Interviewer: The target is a DUF4279 domain-containing protein from Burkholderiaceae: MGRLRKTMASIRIIGDDLHPDEITSLLRCTPTESQSKGDELVGKRDGRSRIAAFGRWSLKAPAQEPGNLDAQVAWLLTATTSDLDAWQSIAARYKVDLFCGLFMDQWNDGESISAASLLALGSRHIQLDLDIYGAAIGEPEGSSTISNVRL

The starting nanobody, numbered sequentially along its chain: QVQLQESGGGLVQAGGSLRLSCAASGRTSSLYLMGWFRQAPGKEREFVAAVVWRYPQTYYADSVKGRFTISRDNAKNTVFLQMNSLKPEDTAVYYCAGSSSRNEEDFFYNPDYWGKGTQVTVSS

In silico complex, binder last:
């Protein structure tokens, strides 16, 4: 059975007035990364400082190589609260998605998400957001397209 | 691949209103975020407002929140910026910008596409 070369998956919660500590408390989960709007951000690659344009709380599942979105969904939902009222209160105020990086291995590729995973995401108001990367067919070495993934 | 064309700039008195438009053409199906930046004379370009193309999600700079409204017409591939209660501090060249990346930070950090800009001047 063919699988993608790699999948990456993060729960993202985004909003202008998002307070990461409130989200951490509601989800009972420490994020992988967070920011408040107005925070000074220092780029890890370039060292440059900039001001955060929005608030964000994100939790990144371990990458899967070969790809396995269902495993990543299970990991993320186990790490966060099963209290659906908490999820509803967050989704009423902020954008909530599962941001998926899908890395193809060949010109025709795909991945499955189980009905159980889709139901669990949907009951939490988590929108599925797919960022699909084609296989690097004939591309020059060091193409910036792939290196700019920020999941 | 994507071309952006702004219109609607001009001169207006403080307290007045303007509506900017940005029409997208070319491979517009690749767009994820569109919005506006501005640059006042002698200042760095700054973010103003953005809208996600397929979601009801908007972003605003604190300095314009409550006064400016971003909206879109997907059928015409056009984004609008309604600017109300204009202040002399809003005087700038306004640039339409777009990004195909679904990582929203890429729009704010390095958008893929830029328009040529339209001048907005707010007199006191």
């Amino acid at each position: 059975m063919g699988r993608l070369r790699k999948t990456m998956a993060s729960i993202r919660i985004i909003g202008d007035d998002l307070h990461p500590d409130e989200i951490t408390s509601l989800l009972r989960c420490t994020p992988t990364e967070s920011q408040s709007k107005g925070d000074e951000l220092v780029g890890k690659r370039d060292g440059r400082s900039r001001i955060a344009a929005f608030g964000r709380w994100s939790l990144k599942a371990p990458a899967q190589e070969p790809g396995n979105l269902d495993a990543q969904v299970a990991w993320l939902l186990t790490a966060t609260t099963s209290d659906l009222d908490a999820w509803q209160s967050i989704a009423a105020r902020y954008k909530v998605d599962l941001f998926c990086g899908l890395f193809m291995d060949q010109w025709n590729d795909g991945e499955s998400i189980s009905a159980a995973s889709l139901l669990a995401l949907g009951s939490r108001h988590i929108q599925l957001d797919l960022d699909i990367y084609g296989a690097a067919i004939g591309e020059p070495e060091g193409s910036s397209t792939i290196s700019n993934v920020r999941l | 691949q994507v071309q952006l064309q702004e219109s609607g700039g001009g001169l207006v008195q403080a307290g007045g209103s303007l509506r900017l438009s940005c029409a997208a053409s070319g491979r517009t199906s690749s767009l994820y975020l569109m919005g506006w930046f501005r640059q006042a004379p002698g200042k760095e370009r700054e973010f103003v407002a953005a809208v996600v193309w397929r979601y009801p999600q908007t972003y605003y700079a604190d300095s314009v929140k409550g006064r400016f409204t971003i909206s879109r017409d997907n059928a015409k591939n056009t984004v609008f910026l309604q600017m109300n209660s204009l202040k002399p501090e809003d005087t700038a060249v306004y640039y339409c910008a777009g990004s195909s990346s679904r990582n929203e930070e890429d729009f704010f950090y390095n958008p893929d596409y830029w328009g040529k800009g339209t001048q907005v001047t707010v007199s006191s």

Designer: Every structure and outcome here is a computed prediction, with no experimental confirmation.

Interviewer: How does the nanobody fare with Y32L+Y109R?

Designer: That mutant is computed to be unfavorable, and it has no reliable pose. In the starting design, Y32 in CDR1 grazes target R12, K95 and D129, while Y109 in CDR3 rests against target R50. An arginine there might be repelled by R50, but either mutation could be responsible. The starting design remains the current lead.

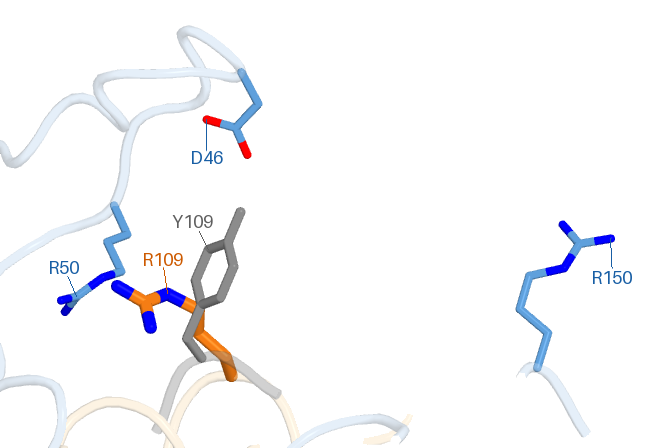
Y109R near target D46, R50 and R150, with the old side chain gray, the new one orange and target residues blue. Only one of the repeated predictions is pictured each time, with dashes for its possible hydrogen bonds; the description keeps to bonds found in a majority of the models.

Interviewer: What about Y59F+E104D?

Designer: It is computed to be favorable and becomes the current lead. Without its hydroxyl, the CDR2 ring at 59 keeps its contact with target I14 and F54 and adds G15 and D16. In CDR3, the shorter D104 keeps the salt bridge to target R12, trades K95 for R56 and lies against F54. The binder's R102 loses its bridge to target D129. This comparison cannot divide the credit between the mutations.

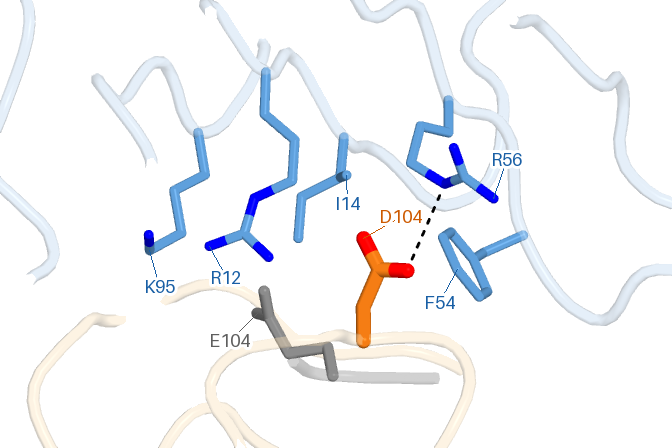
E104D with target R12, I14, F54, R56 and K95.

Interviewer: And N103F+F108L?

Designer: This pair is computed to be strongly unfavorable, with no dependable placement on the target. Both positions are in CDR3, where the lead's N103 touches target F99 and its F108 covers target A53 and F54. A ring at 103 may be too bulky, or leucine may be a poor substitute for the flat face of F108.

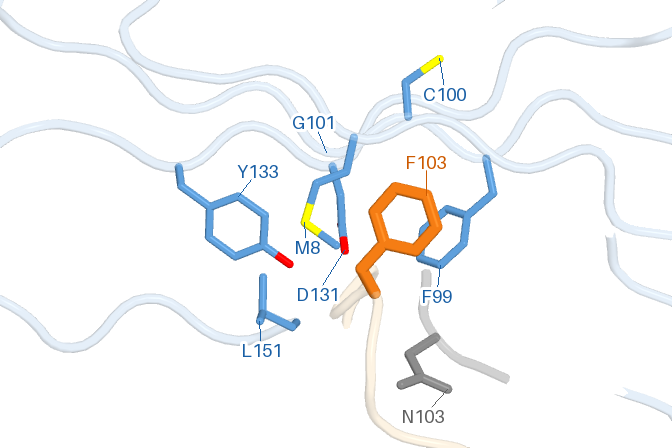
N103F, laid onto the earlier design's pose, near target F99, D131 and Y133.

Interviewer: What happens with D104E alone?

Designer: Restoring glutamate is computed to be unfavorable. E104 still pairs with target R12, but switches from R56 back to K95 and comes close to the negative charge of target D97. This isolates the position and supports keeping aspartate. I infer that the shorter side chain sits better between the arginines while staying clear of repulsion.

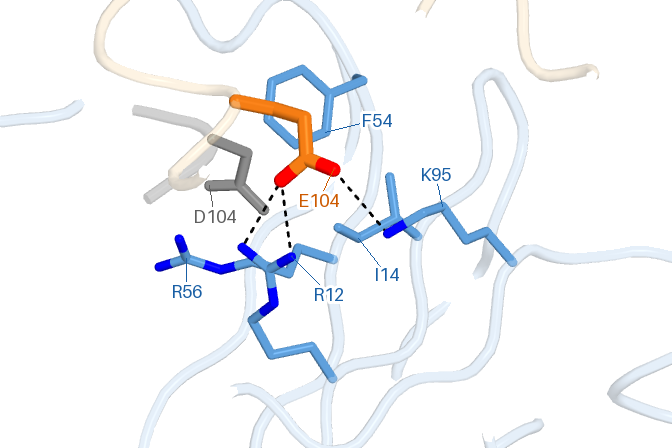
D104E with target R12, I14, F54, R56 and K95.

Interviewer: How does Y109D do?

Designer: It is computed to be unfavorable. An acid beside target R50 sounds complementary, yet D109 hardly reaches the residue that tyrosine lay against, and they form no salt bridge. The binder's D104 also loses its bridge to target R12. The ring's reach and surface probably matter more here than an opposite charge.

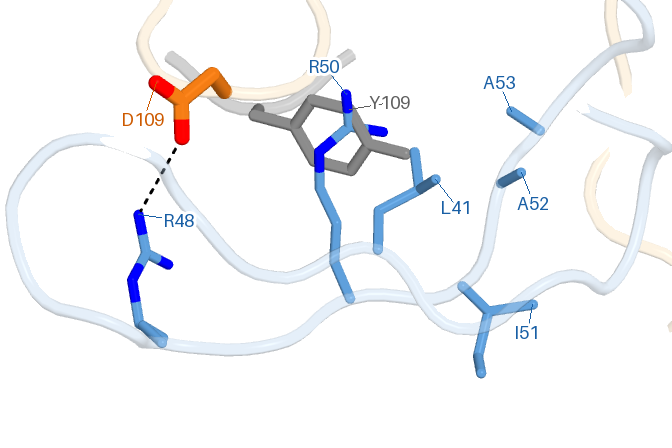
Y109D near target L41, R48, R50 and I51.

Interviewer: What is the prediction for Q57R+D112E?

Designer: The mutant is computed to be highly unfavorable, and its pose is uncertain. The lead's Q57, in CDR2, leans on target K95, so arginine could bring positive charges together. D112 in CDR3 has no consistent target contact, though lengthening it could affect the loop's shape.

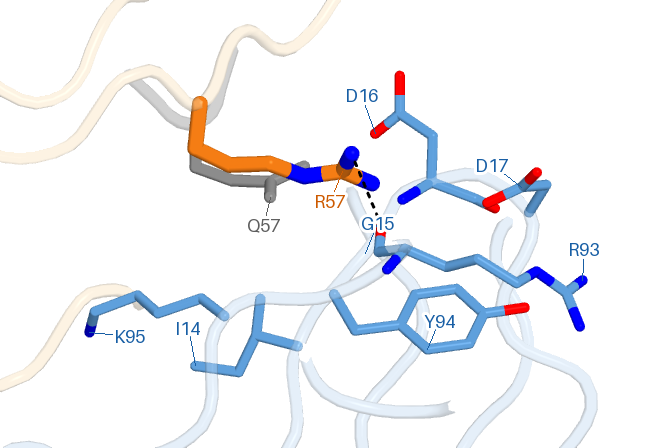
Q57R near target D16, R93, Y94 and K95.

Interviewer: And with Y32W+F59R?

Designer: Together they are computed to be very unfavorable, leaving no trustworthy pose. The lead's Y32 hydrogen-bonds to target R12 and rests on K95, and tryptophan is larger and lacks its hydroxyl. Arginine at 59 puts a flexible, charged chain where a ring covered target I14 and F54. Either could disrupt the fit.

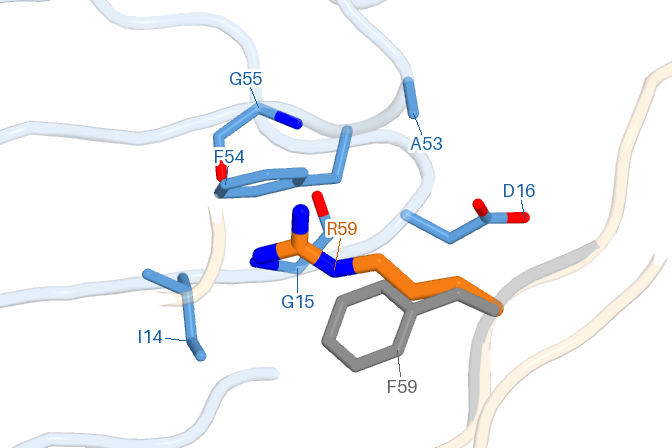
F59R, laid onto the earlier design's pose, near target I14, G15, D16 and F54.

Interviewer: Where does S101N+N110S come out?

Designer: These CDR3 mutations are computed to be unfavorable. The binder's residue 101 only brushes target D131 before and after, and 110 has no lasting contact in either form. The binder's Y32 even gains a hydrogen bond to target K95, so the contacts don't explain the result.

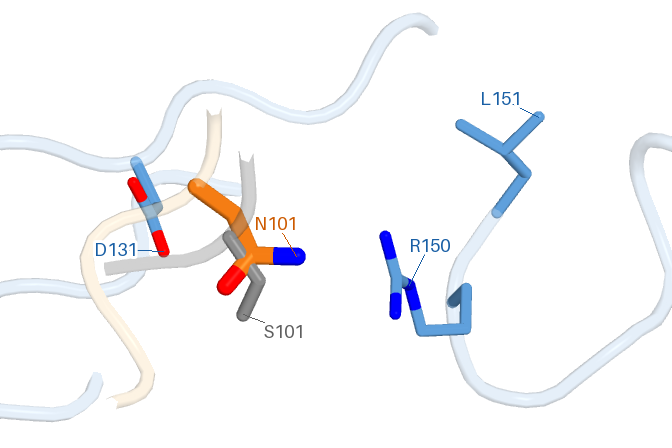
S101N with target D131, R150 and L151.

Interviewer: What does F108K do?

Designer: On its own, it is computed to be strongly unfavorable, and the nanobody has no well-defined pose. Phenylalanine covered target A53 and F54, a nonpolar patch. Lysine removes the ring and brings a charge that is costly to bury, which plausibly explains the loss.

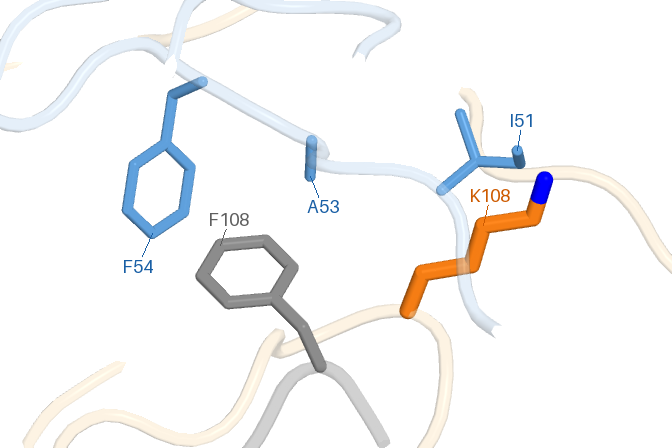
F108K beside target I51, A53 and F54.

Interviewer: How about Y32A+F108V?

Designer: That is computed to be unfavorable by a wide margin, again without a reliable pose. Alanine cannot make the hydrogen bond from the binder's Y32 to target R12. Valine is nonpolar but offers target A53 and F54 much less surface. With both rings gone, their contributions cannot be separated.

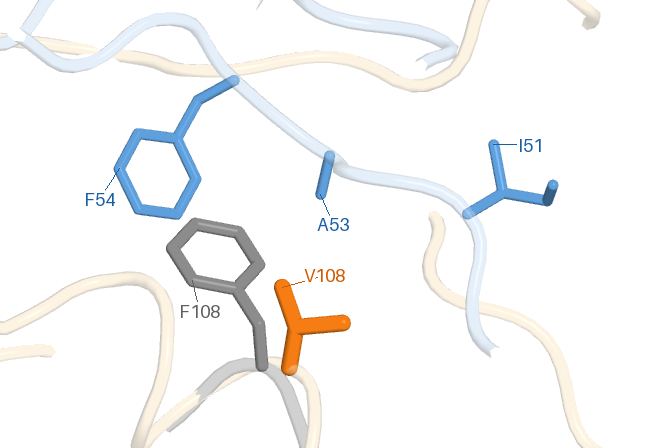
F108V, laid onto the earlier design's pose, beside target I51, A53 and F54.

Interviewer: What comes of Y32R+D112I?

Designer: The combination is computed to be very unfavorable, and its placement is unresolved. Arginine at 32 would put a positive charge where tyrosine meets target R12 and K95, so repulsion is plausible. D112I removes a CDR3 charge that had no regular partner on the target, and could act indirectly.

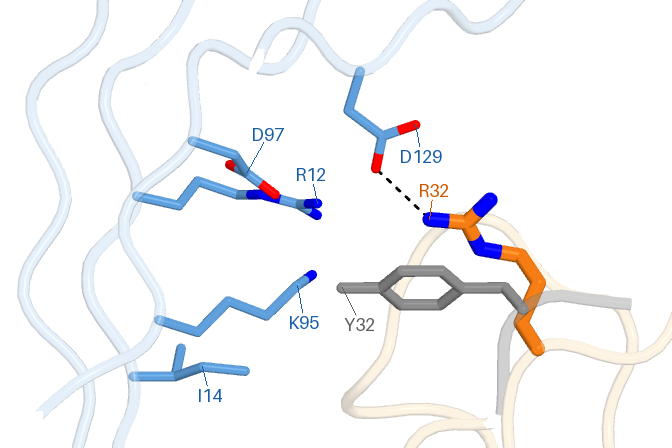
Y32R near target R12, K95, D97 and D129.

Interviewer: What about D106I?

Designer: It is computed to be favorable and joins F59 and D104 in the current lead. This CDR3 position gives up a salt bridge to target R45 and instead touches T145, near the target's C-terminus. The pose shifts: the binder's S101 now hydrogen-bonds to target D131, and its N103 to the backbone of target R150, while its Y55 leaves target K95 and Q127. The benefit may come from this rearrangement as much as from isoleucine's own contact.

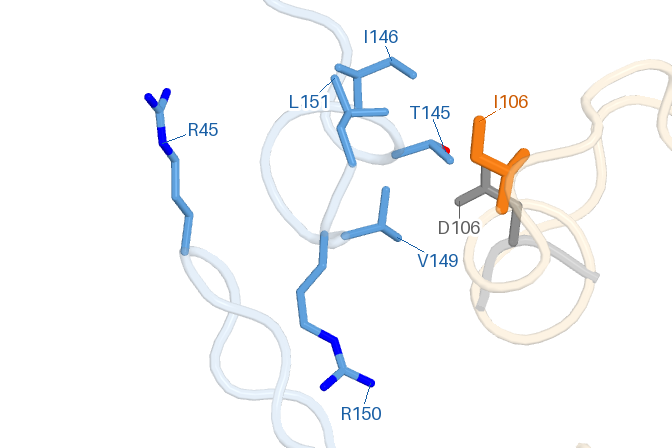
D106I with target R45, T145, I146 and V149.

Interviewer: How does Y32A+I106V compare?

Designer: It is computed to be far less favorable than the current lead, with no credible pose. Valine trims the side chain that touches target T145. The lead's Y32 now only skims target K95 and D129, so if alanine is responsible, the ring may also be supporting the nanobody's own loops.

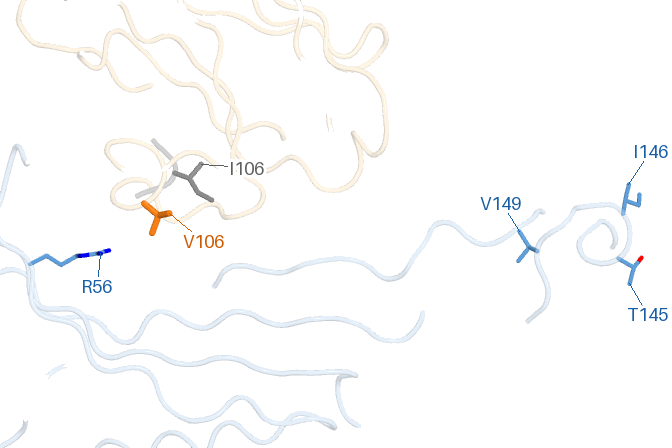
I106V near target R56, T145, I146 and V149.

Interviewer: And N103Y+Y109G?

Designer: This mutant is computed to be highly unfavorable, and no clear pose emerges. The lead's N103 fits against target F99 and L151, where tyrosine may be crowded. Its Y109 now hydrogen-bonds to target D46 and spans R50, T145, N148 and V149. Glycine removes that whole side chain and may loosen the loop too.

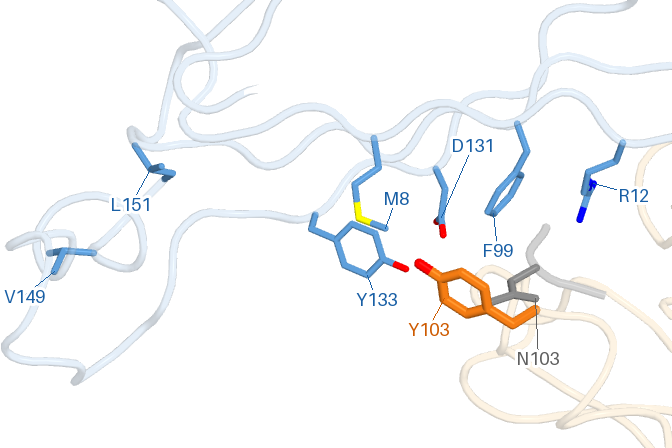
N103Y near target F99, D131, Y133 and L151.

Interviewer: What is the result for S101Y+N103F?

Designer: The pair is computed to be strongly unfavorable, with the pose left in doubt. Large rings replace the small polar residues that hydrogen-bond to target D131 and the R150 backbone. Crowding is a reasonable guess. Every mutant so far with a ring at 103 fares poorly, though each carries another mutation.

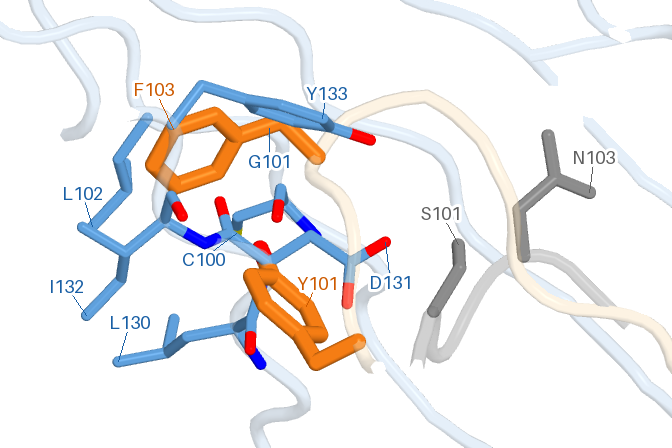
S101Y+N103F, laid onto the earlier design's pose, near target C100, G101, D131 and Y133.

Interviewer: How does F59V+N110T fare?

Designer: It is computed to be very unfavorable. The lead's F59 lies against target F54, whereas valine makes only glancing contact with A53 and F54. T110 loses the faint touch that asparagine had with target T145, and the binder's N103 loses its hydrogen bond to target R150. I suspect the missing ring, but it is not isolated.

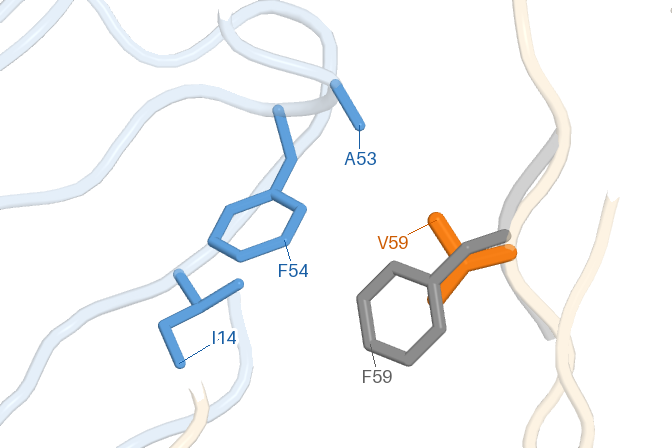
F59V beside target I14, A53 and F54.

Interviewer: What happens with V52L+N103E?

Designer: This mutant is computed to be strongly favorable and becomes the current lead. In CDR2, L52 reaches target K95, where valine had no consistent contact. E103 stays against target F99 but lets go of R150 and L151, and forms no salt bridge. The pose shifts, restoring the binder's Y32 hydrogen bond to target R12 and its Y55 contacts with target K95 and Q127. Its E105 also moves away from the like charge of target E33. Better seating around K95 may explain the gain, though neither mutation can claim it alone.

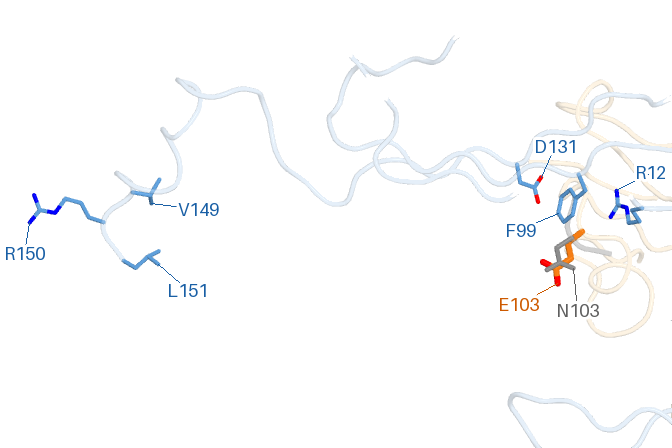
N103E with target R12, F99, D131, R150 and L151.

Interviewer: And Y32R+L52I?

Designer: It is computed to be highly unfavorable and lacks a reliable pose. The lead's Y32 hydrogen-bonds to target R12 and K95, which could both repel arginine. Isoleucine branches closer to the backbone than leucine and might not meet K95 in the same way.

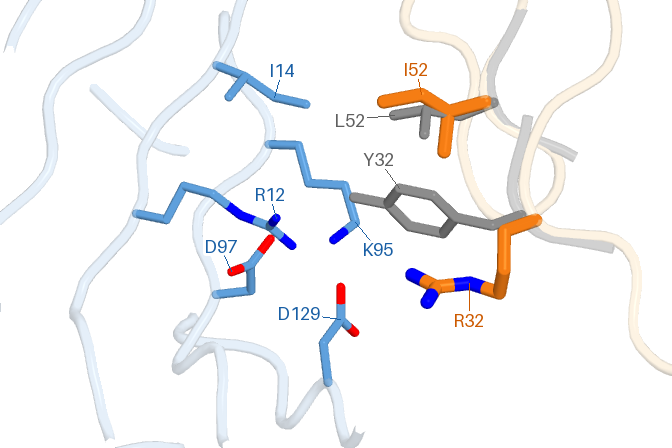
Y32R+L52I, laid onto the earlier design's pose, near target R12, I14, K95 and D129.

Interviewer: Which design is best overall?

Designer: The one carrying V52L+Y59F+N103E+E104D+D106I. It is computed to be far more favorable than the start, and its interface is predicted with confidence. Its sequence is: QVQLQESGGGLVQAGGSLRLSCAASGRTSSLYLMGWFRQAPGKEREFVAAVLWRYPQTFYADSVKGRFTISRDNAKNTVFLQMNSLKPEDTAVYYCAGSSSREDEIFFYNPDYWGKGTQVTVSS

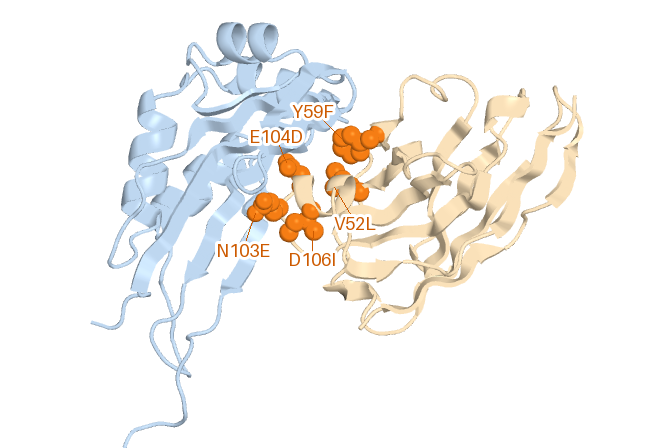
The final complex, with the target pale blue, the binder pale orange and side chains that differ from the start as orange spheres.

Interviewer: What does this target want from a binder?

Designer: The predictions favor aromatic cover for its nonpolar patch, with the binder's F59 on target I14 and F54 and its F108 on target A53 and F54. Beside these, they favor a short acid at 104 bridging target R12 and R56, with the binder's E105 also engaging R56. Around target K95 they favor uncharged residues: Y32 for hydrogen bonding, and L52, Y55 and Q57 for packing.

Elsewhere in the model, the binder's S101, R102 and E103 meet the surface around target F99 and D131, and its Y109 rests on target R50. In the framework, D62 pairs with target K37, and K65 with target D16 and D17. Isoleucine is favored over aspartate at 106, although it has no steady contact in the final pose.

The clearest things to avoid, each seen as a single mutation, are lysine at 108, aspartate at 109 and glutamate at 104. Paired mutations give less certain warnings against replacing Y32, losing the ring at 59, putting rings at 101 or 103, and placing arginine beside the target's positive residues.